# Shaping a nanobody against a Microvirga SGNH hydrolase-type esterase domain-containing protein

Target sequence: MTSQPNPFAPHWLIRDIVIASHRAAVGPGGLLFVGDSLVEGFYWNRIGSRPVLNAGYSGIWTEALEPRVPLLLQSAEPSLAVLLVGTNDAKKDCTEGALIGVMRHFEAIVRHFEEAAVPLVVMTPPPIETGKRLTGFYAKDAMASLSRRMVQAAKERAVAIVDLQRAFADGSGAAKAGVTTDGIHLSAEAYRRLHDMLERTIAAVTARRGDDQPSAEH

Starting nanobody: QVQLVESGGGLVQAGGSLRLSCAASGFTSPPIRMNWFRRAPGKEREFVAAIFWRSGIAFYTDSVQGRFTISRDHAKNTVSLQMNSLRPEDTAVYYCAALVKRRGKLYDYWGQGTRVTVSA

Residues are numbered sequentially along each chain, not by an antibody scheme. Target residues are always labelled as such; all others belong to the nanobody.

The site combines a largely nonpolar patch, around target Ala117 to Leu120 and Ala158 to Ala160, with an acidic edge at target Glu114 and Glu115. The nanobody's CDR2 loop covers the patch, while CDR1 and CDR3 reach the edge. Nothing here is measured: every structure and every effect on binding is a model's prediction.

## Variant 1

Q: Is phenylalanine in place of Ile57 deleterious to binding?

A: Yes, it is predicted to be deleterious. Ile57, in CDR2, rests against target Pro119. Phenylalanine is also nonpolar but larger, and in this background the model cannot place the nanobody reliably, so the cause is unclear. The starting design stays.

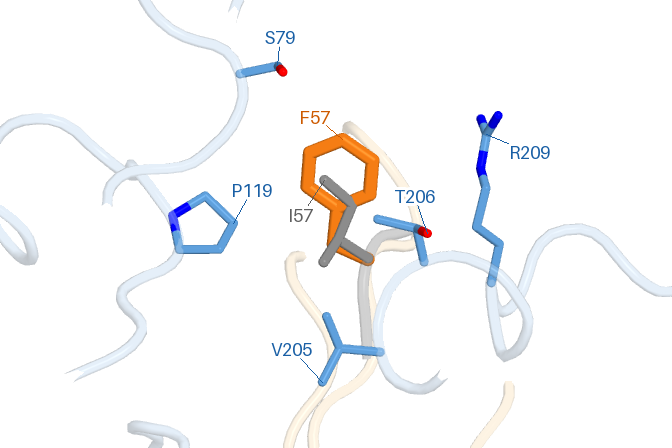
Phenylalanine (orange) in place of Ile57 (gray), laid onto the earlier pose near target Pro119, Val205 and Thr206 (blue). These views use one predicted model apiece and draw its polar contacts as dashes; some don't hold up in repeat predictions, and the text doesn't count them.

## Variant 2

Q: What happens if I introduce threonine in place of Arg33, aspartate in place of Ser55 and proline in place of Arg102?

A: Predicted binding decreases. Arg33 in CDR1 forms a salt bridge with target Glu114, Ser55 in CDR2 has a backbone hydrogen bond to target Arg209, and Arg102 in CDR3 has no steady partner. The variant has no dependable pose, and this result alone cannot divide the blame. None of the changes is kept.

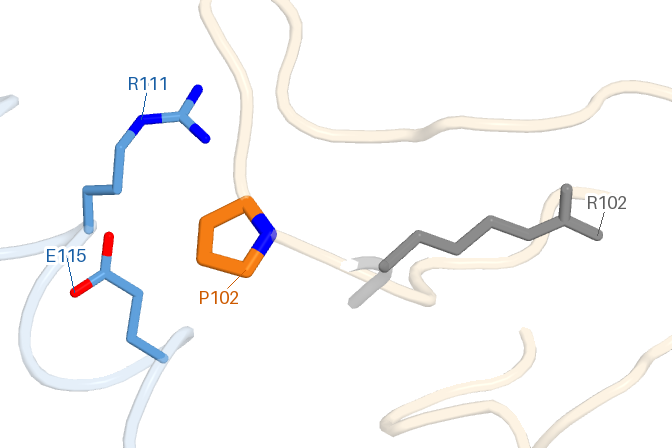
Proline in place of Arg102, laid onto the earlier pose near target Arg111 and Glu115.

## Variant 3

Q: What's the verdict on threonine in place of Arg33 alone?

A: Unfavorable: weaker predicted binding. Besides pairing with target Glu114, Arg33 lies against target Ala158. Short, uncharged threonine probably cannot fill that role, though no reliable pose is available to show it. Arginine stays.

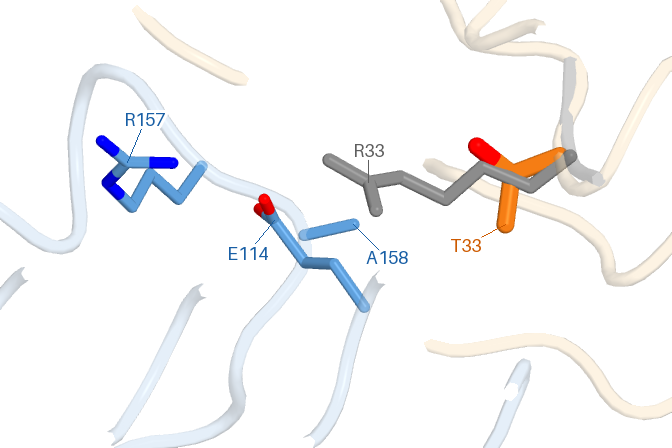
Threonine in place of Arg33, laid onto the earlier pose near target Glu114, Arg157 and Ala158.

## Variant 4

Q: Does proline in place of Ala50 harm binding?

A: Yes, the model predicts harm. Ala50, at the start of CDR2, only grazes target Ala158, and the variant's placement is uncertain. Proline restricts the backbone and removes an amide hydrogen, so it may distort the support for the loop. Alanine is retained.

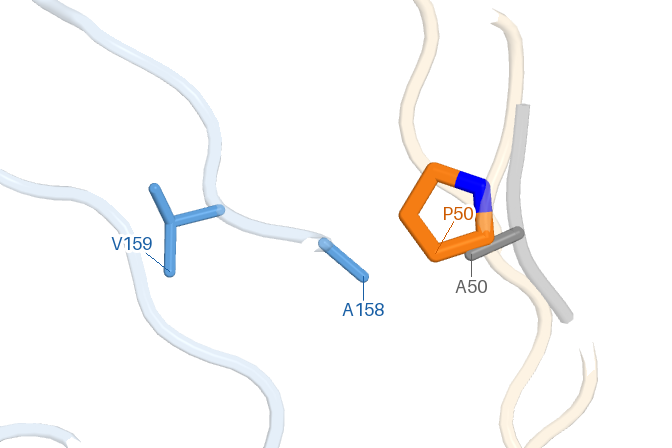
Proline in place of Ala50, laid onto the earlier pose near target Ala158 and Val159.

## Variant 5

Q: Suppose I introduce glutamate in place of Arg33, arginine in place of Phe52 and glutamate in place of Gly56. What happens?

A: Binding is expected to decrease, and no convincing pose emerges. Glutamate at 33 could repel target Glu114. Arginine puts a charge where Phe52 covers nonpolar target Ala117, Val118 and Pro119, and replacing Gly56 may disturb its backbone hydrogen bond with target Gly210. Any of these could contribute, and all are dropped.

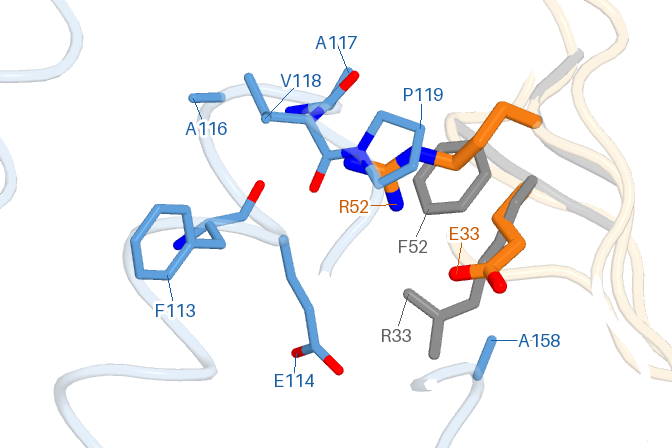
Arginine in place of Phe52 and glutamate in place of Arg33, laid onto the earlier pose near target Glu114, Ala117 and Pro119.

## Variant 6

Q: What's the binding verdict on tyrosine in place of Leu106?

A: Unfavorable: computed binding is weaker. Leu106, in CDR3, leans on target Arg111 and Glu115. A longer, rigid ring may fit poorly there, but the variant's contacts cannot be assigned with confidence. Leucine stays.

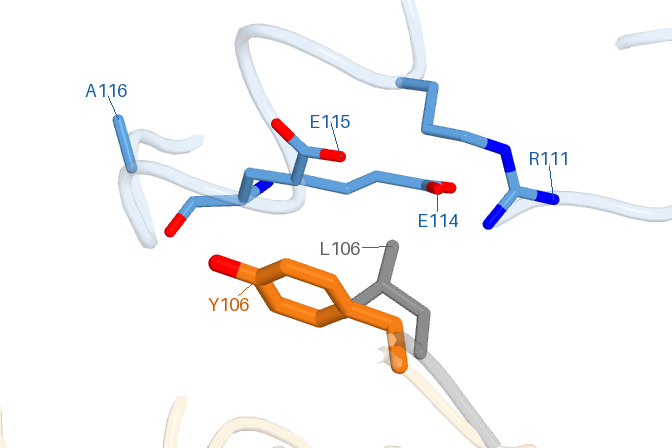
Tyrosine in place of Leu106, laid onto the earlier pose near target Arg111, Glu114 and Glu115.

## Variant 7

Q: Is aspartate in place of Ile57 deleterious?

A: Yes, according to the prediction. The nonpolar side chain against target Pro119 becomes a small charged one, which is probably costly to shield from water. No trustworthy pose results, and the starting design remains the best design so far.

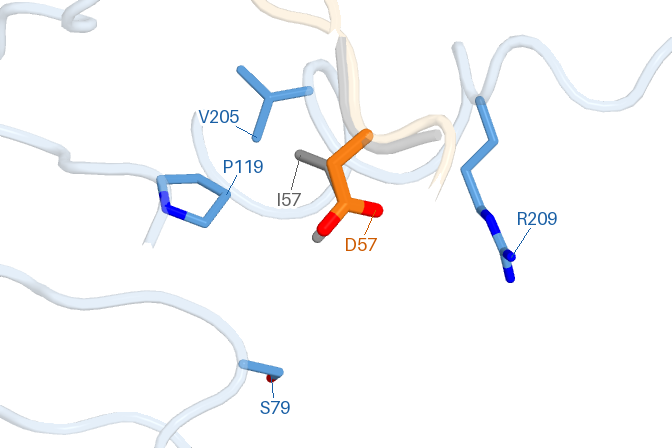
Aspartate in place of Ile57, laid onto the earlier pose near target Pro119, Val205 and Arg209.

## Variant 8

Q: What happens to binding with arginine in place of Leu99?

A: Predicted binding increases. Leu99, in CDR3, merely touches target Glu114, whereas arginine forms a salt bridge with it. That pairing plausibly outweighs the like charge of nearby target Arg157.

The pose also shifts. Arg19 gains a salt bridge with target Asp211, and Thr69 meets target Arg209. Meanwhile Ile51, Lys76 and Leu106 leave target Gly210, Ser215 and Arg111, respectively. Arg99 is carried forward.

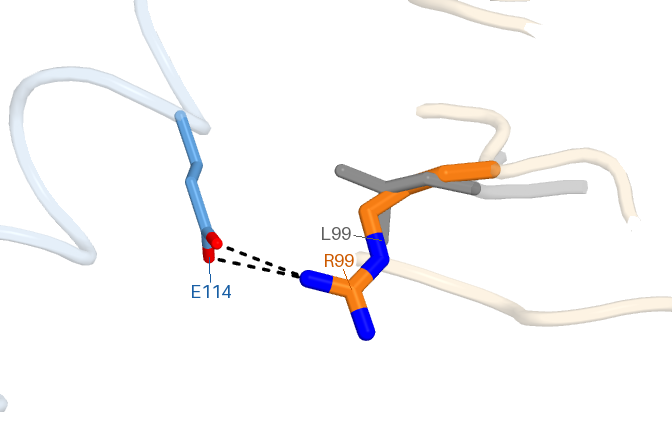
Arginine in place of Leu99, with target Glu114.

## Variant 9

Q: What's the verdict on glutamate in place of Arg33, threonine in place of Ala58 and leucine in place of Lys101?

A: Very unfavorable: much weaker predicted binding, with no reliable pose. In the best design so far, Arg33 pairs with target Glu114, Lys101 hydrogen-bonds to the backbone of target Glu115, and Ala58 shares a backbone hydrogen bond with target Val205. Removing positive charges and adding a negative one beside the acidic edge is a likely cause, though no change is isolated. All are discarded.

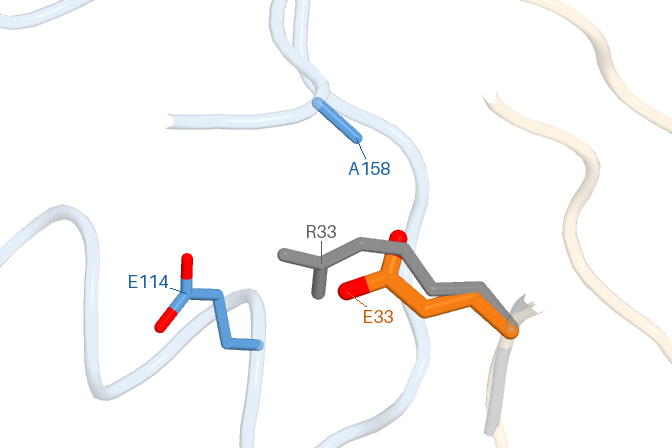
Glutamate in place of Arg33, laid onto the earlier pose near target Glu114 and Ala158.

## Variant 10

Q: Is it deleterious to combine isoleucine in place of Phe52, histidine in place of Gly56 and leucine in place of Phe59?

A: Yes, the predicted loss is large. Phe52 covers target Ala117 to Pro119, while Phe59 spans target Pro119, Leu120, Ala158 to Ala160 and Val205. Gly56 has no steady contact in the current pose. Smaller aliphatic side chains may cover the patch less well than flat rings, but the variant's placement is uncertain and histidine could also matter. The combination is dropped.

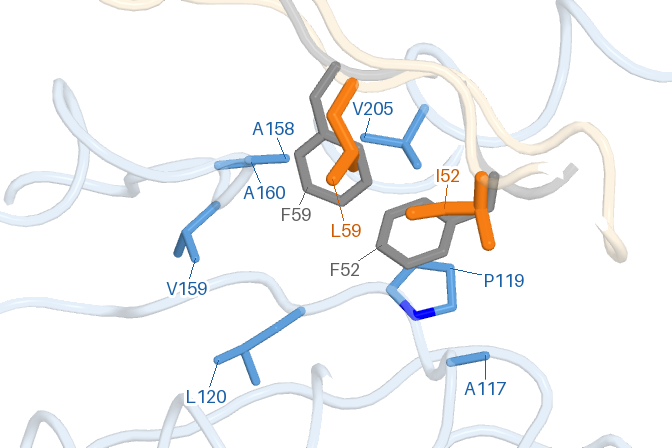
Leucine in place of Phe59 and isoleucine in place of Phe52, with target Ala117, Pro119, Ala158 and Val205.

## Variant 11

Q: If I introduce tyrosine in place of Phe52, what happens?

A: Predicted binding increases greatly. Tyrosine sits on the same target residues, Ala117, Val118 and Pro119, and elsewhere Leu106 gains contact with target Glu114. The added hydroxyl shows no hydrogen bond to the target, so the contacts do not explain the size of the gain. Tyr52 joins Arg99 in the best design so far.

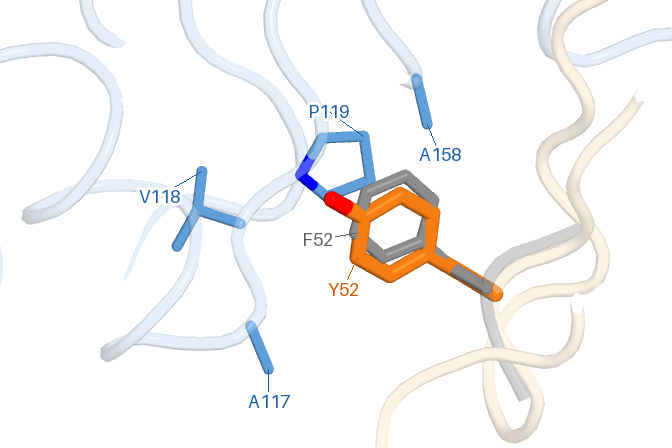
Tyrosine in place of Phe52, with target Ala117, Val118, Pro119 and Ala158.

## Variant 12

Q: What's the verdict on methionine in place of Ala58?

A: Unfavorable: weaker modelled binding. Methionine keeps the backbone hydrogen bond with target Val205 and reaches target Arg209. However, Thr69 loses that same arginine, Arg19 loses its salt bridge with target Asp211, and Leu106 leaves target Glu114. The long side chain seems to displace more than it adds, so it is not kept.

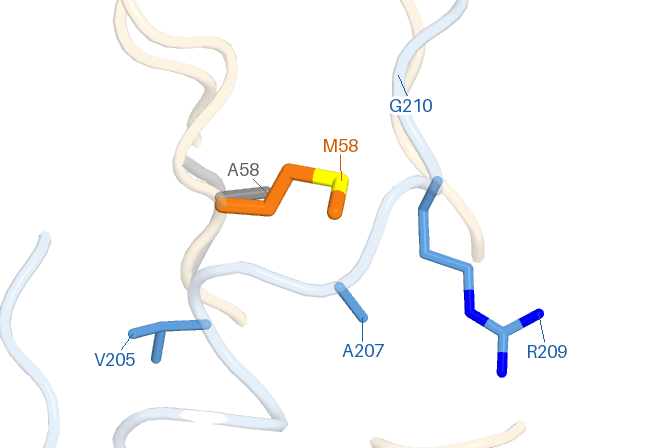
Methionine in place of Ala58, with target Val205, Ala207 and Arg209.

## Variant 13

Q: Is lysine in place of Arg54 deleterious?

A: No, it is predicted to be about neutral. Neither side chain at this CDR2 position holds a steady contact with the target, and both are positive. Arg72 loses contact with target Asp212, apparently at little cost. The best design so far keeps Arg54.

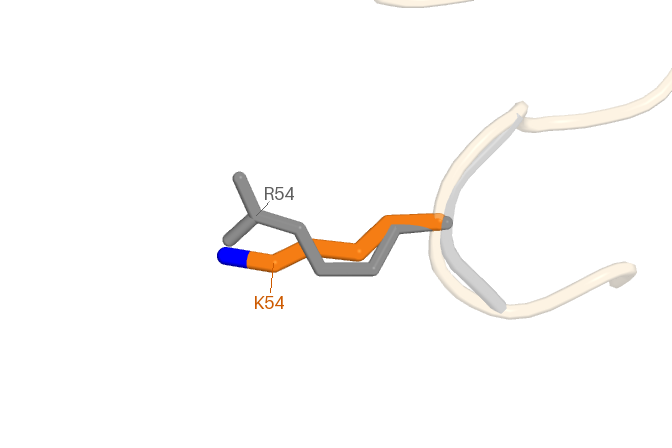
Lysine in place of Arg54, with no target residue close enough to be drawn.

## Variant 14

Q: What happens with histidine in place of Ile51, tryptophan in place of Tyr52 and tryptophan in place of Phe59?

A: Computed binding decreases sharply. Ile51 only brushes target Asp212, but Tyr52 and Phe59 cover the nonpolar patch around target Pro119. Two tryptophans may be too bulky there, or histidine may unsettle CDR2. Without a credible pose or separate changes, the cause stays open. None is carried forward.

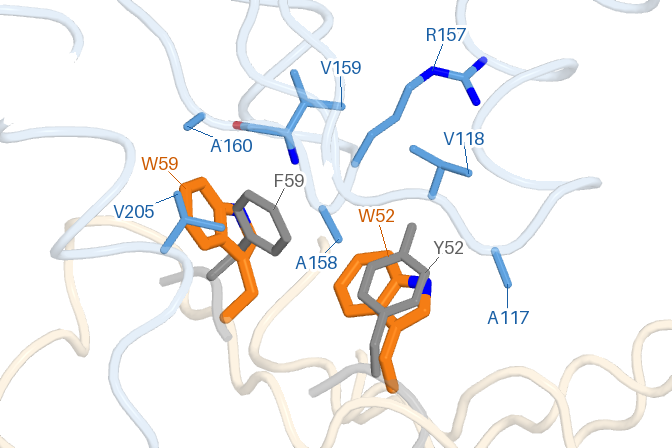
Tryptophan in place of both Phe59 and Tyr52, with target Ala117, Val118, Ala158 and Val205.

## Variant 15

Q: What's the verdict on glutamine in place of Ser55, phenylalanine in place of Ile57 and threonine in place of Ala58?

A: Favorable: stronger predicted binding. Where Ser55 hardly reaches target Pro119, glutamine rests on it and hydrogen-bonds to the backbone of target Ala117. Phe57 keeps isoleucine's contacts with target Pro119, Val205 and Thr206 and adds target Ser79 and Leu80. Thr58 preserves the backbone bond with target Val205. Tyr52 and Phe59 give up target Val118 and Leu120, respectively.

The gain belongs to the group, and all three changes are kept. Phenylalanine at 57 fares worse in the starting design, so its value seems to depend on the pose or its neighbors.

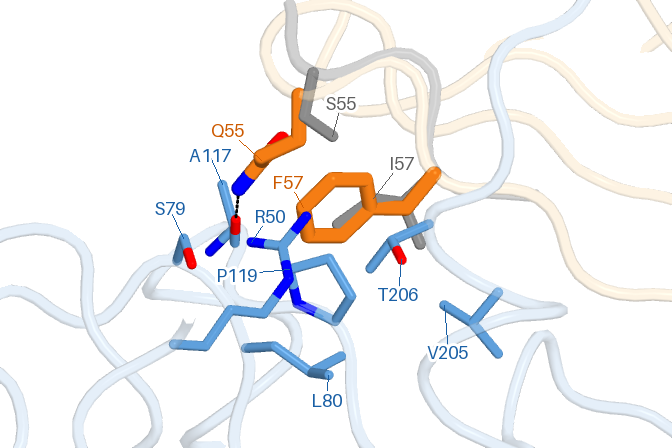
Phenylalanine in place of Ile57 and glutamine in place of Ser55, with target Ser79, Leu80, Ala117, Pro119 and Val205.

## Variant 16

Q: Does aspartate in place of Thr58 harm binding?

A: Yes, the predicted harm is large. The backbone hydrogen bond with target Val205 survives, and the only contact lost is between Leu106 and target Glu114, which hardly explains such a drop. Partly burying a charge may be the cost. Threonine stays.

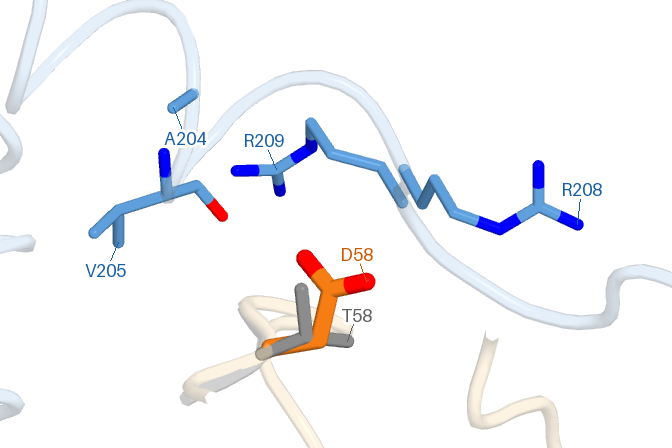
Aspartate in place of Thr58, with target Ala204, Val205, Arg208 and Arg209.

## Variant 17

Q: Suppose I put isoleucine back in place of Phe57. What happens?

A: Predicted binding decreases. Isoleucine still meets target Leu80, Pro119, Val205 and Thr206 but misses target Ser79. Tyr52 regains target Val118, while framework Phe47 loses target Glu156. This single reversal indicates that the ring helps in this background, probably through its wider reach. Phe57 stays.

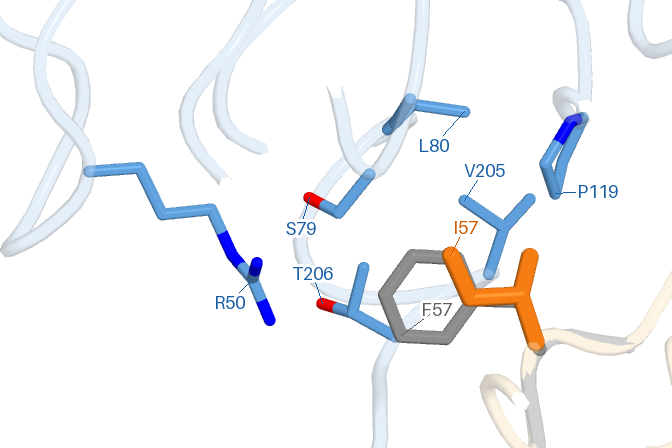
Isoleucine in place of Phe57, with target Ser79, Leu80, Pro119, Val205 and Thr206.

## The best design overall

Variant 15 is the best design and is predicted to bind far better than the start. It carries Tyr52, Gln55, Phe57, Thr58 and Arg99, and its interface is modelled with confidence.

Final sequence: QVQLVESGGGLVQAGGSLRLSCAASGFTSPPIRMNWFRRAPGKEREFVAAIYWRQGFTFYTDSVQGRFTISRDHAKNTVSLQMNSLRPEDTAVYYCAARVKRRGKLYDYWGQGTRVTVSA

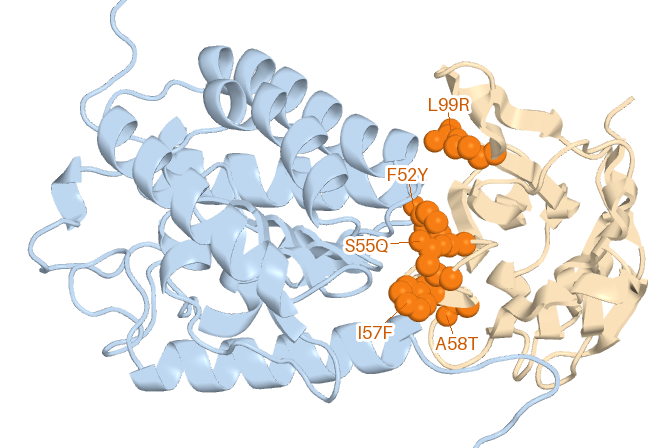
The whole final complex, with the target pale blue, the nanobody pale orange and side chains that differ from the start as orange spheres.

## What this target wants

Over the nonpolar patch, the predictions favor single aromatic rings around target Pro119: tyrosine at 52, phenylalanine at 59 and, with the other kept changes present, phenylalanine at 57. Gln55 and Thr58 supply hydrogen bonds to the target's backbone, though neither change is shown to help alone.

At the acidic edge, they favor long, positive side chains. Arg99 pairs with target Glu114, and Lys101 reaches the backbone of target Glu115. Arg33 also appears worth keeping: every variant replacing it fares worse, although in the final model it only lies against target Ala158.

The predictions argue against aspartate at 57 or 58, methionine at 58, proline at 50 and tyrosine at 106. They also disfavor the combinations that put charged, aliphatic or bulkier side chains in place of the rings at 52 or 59.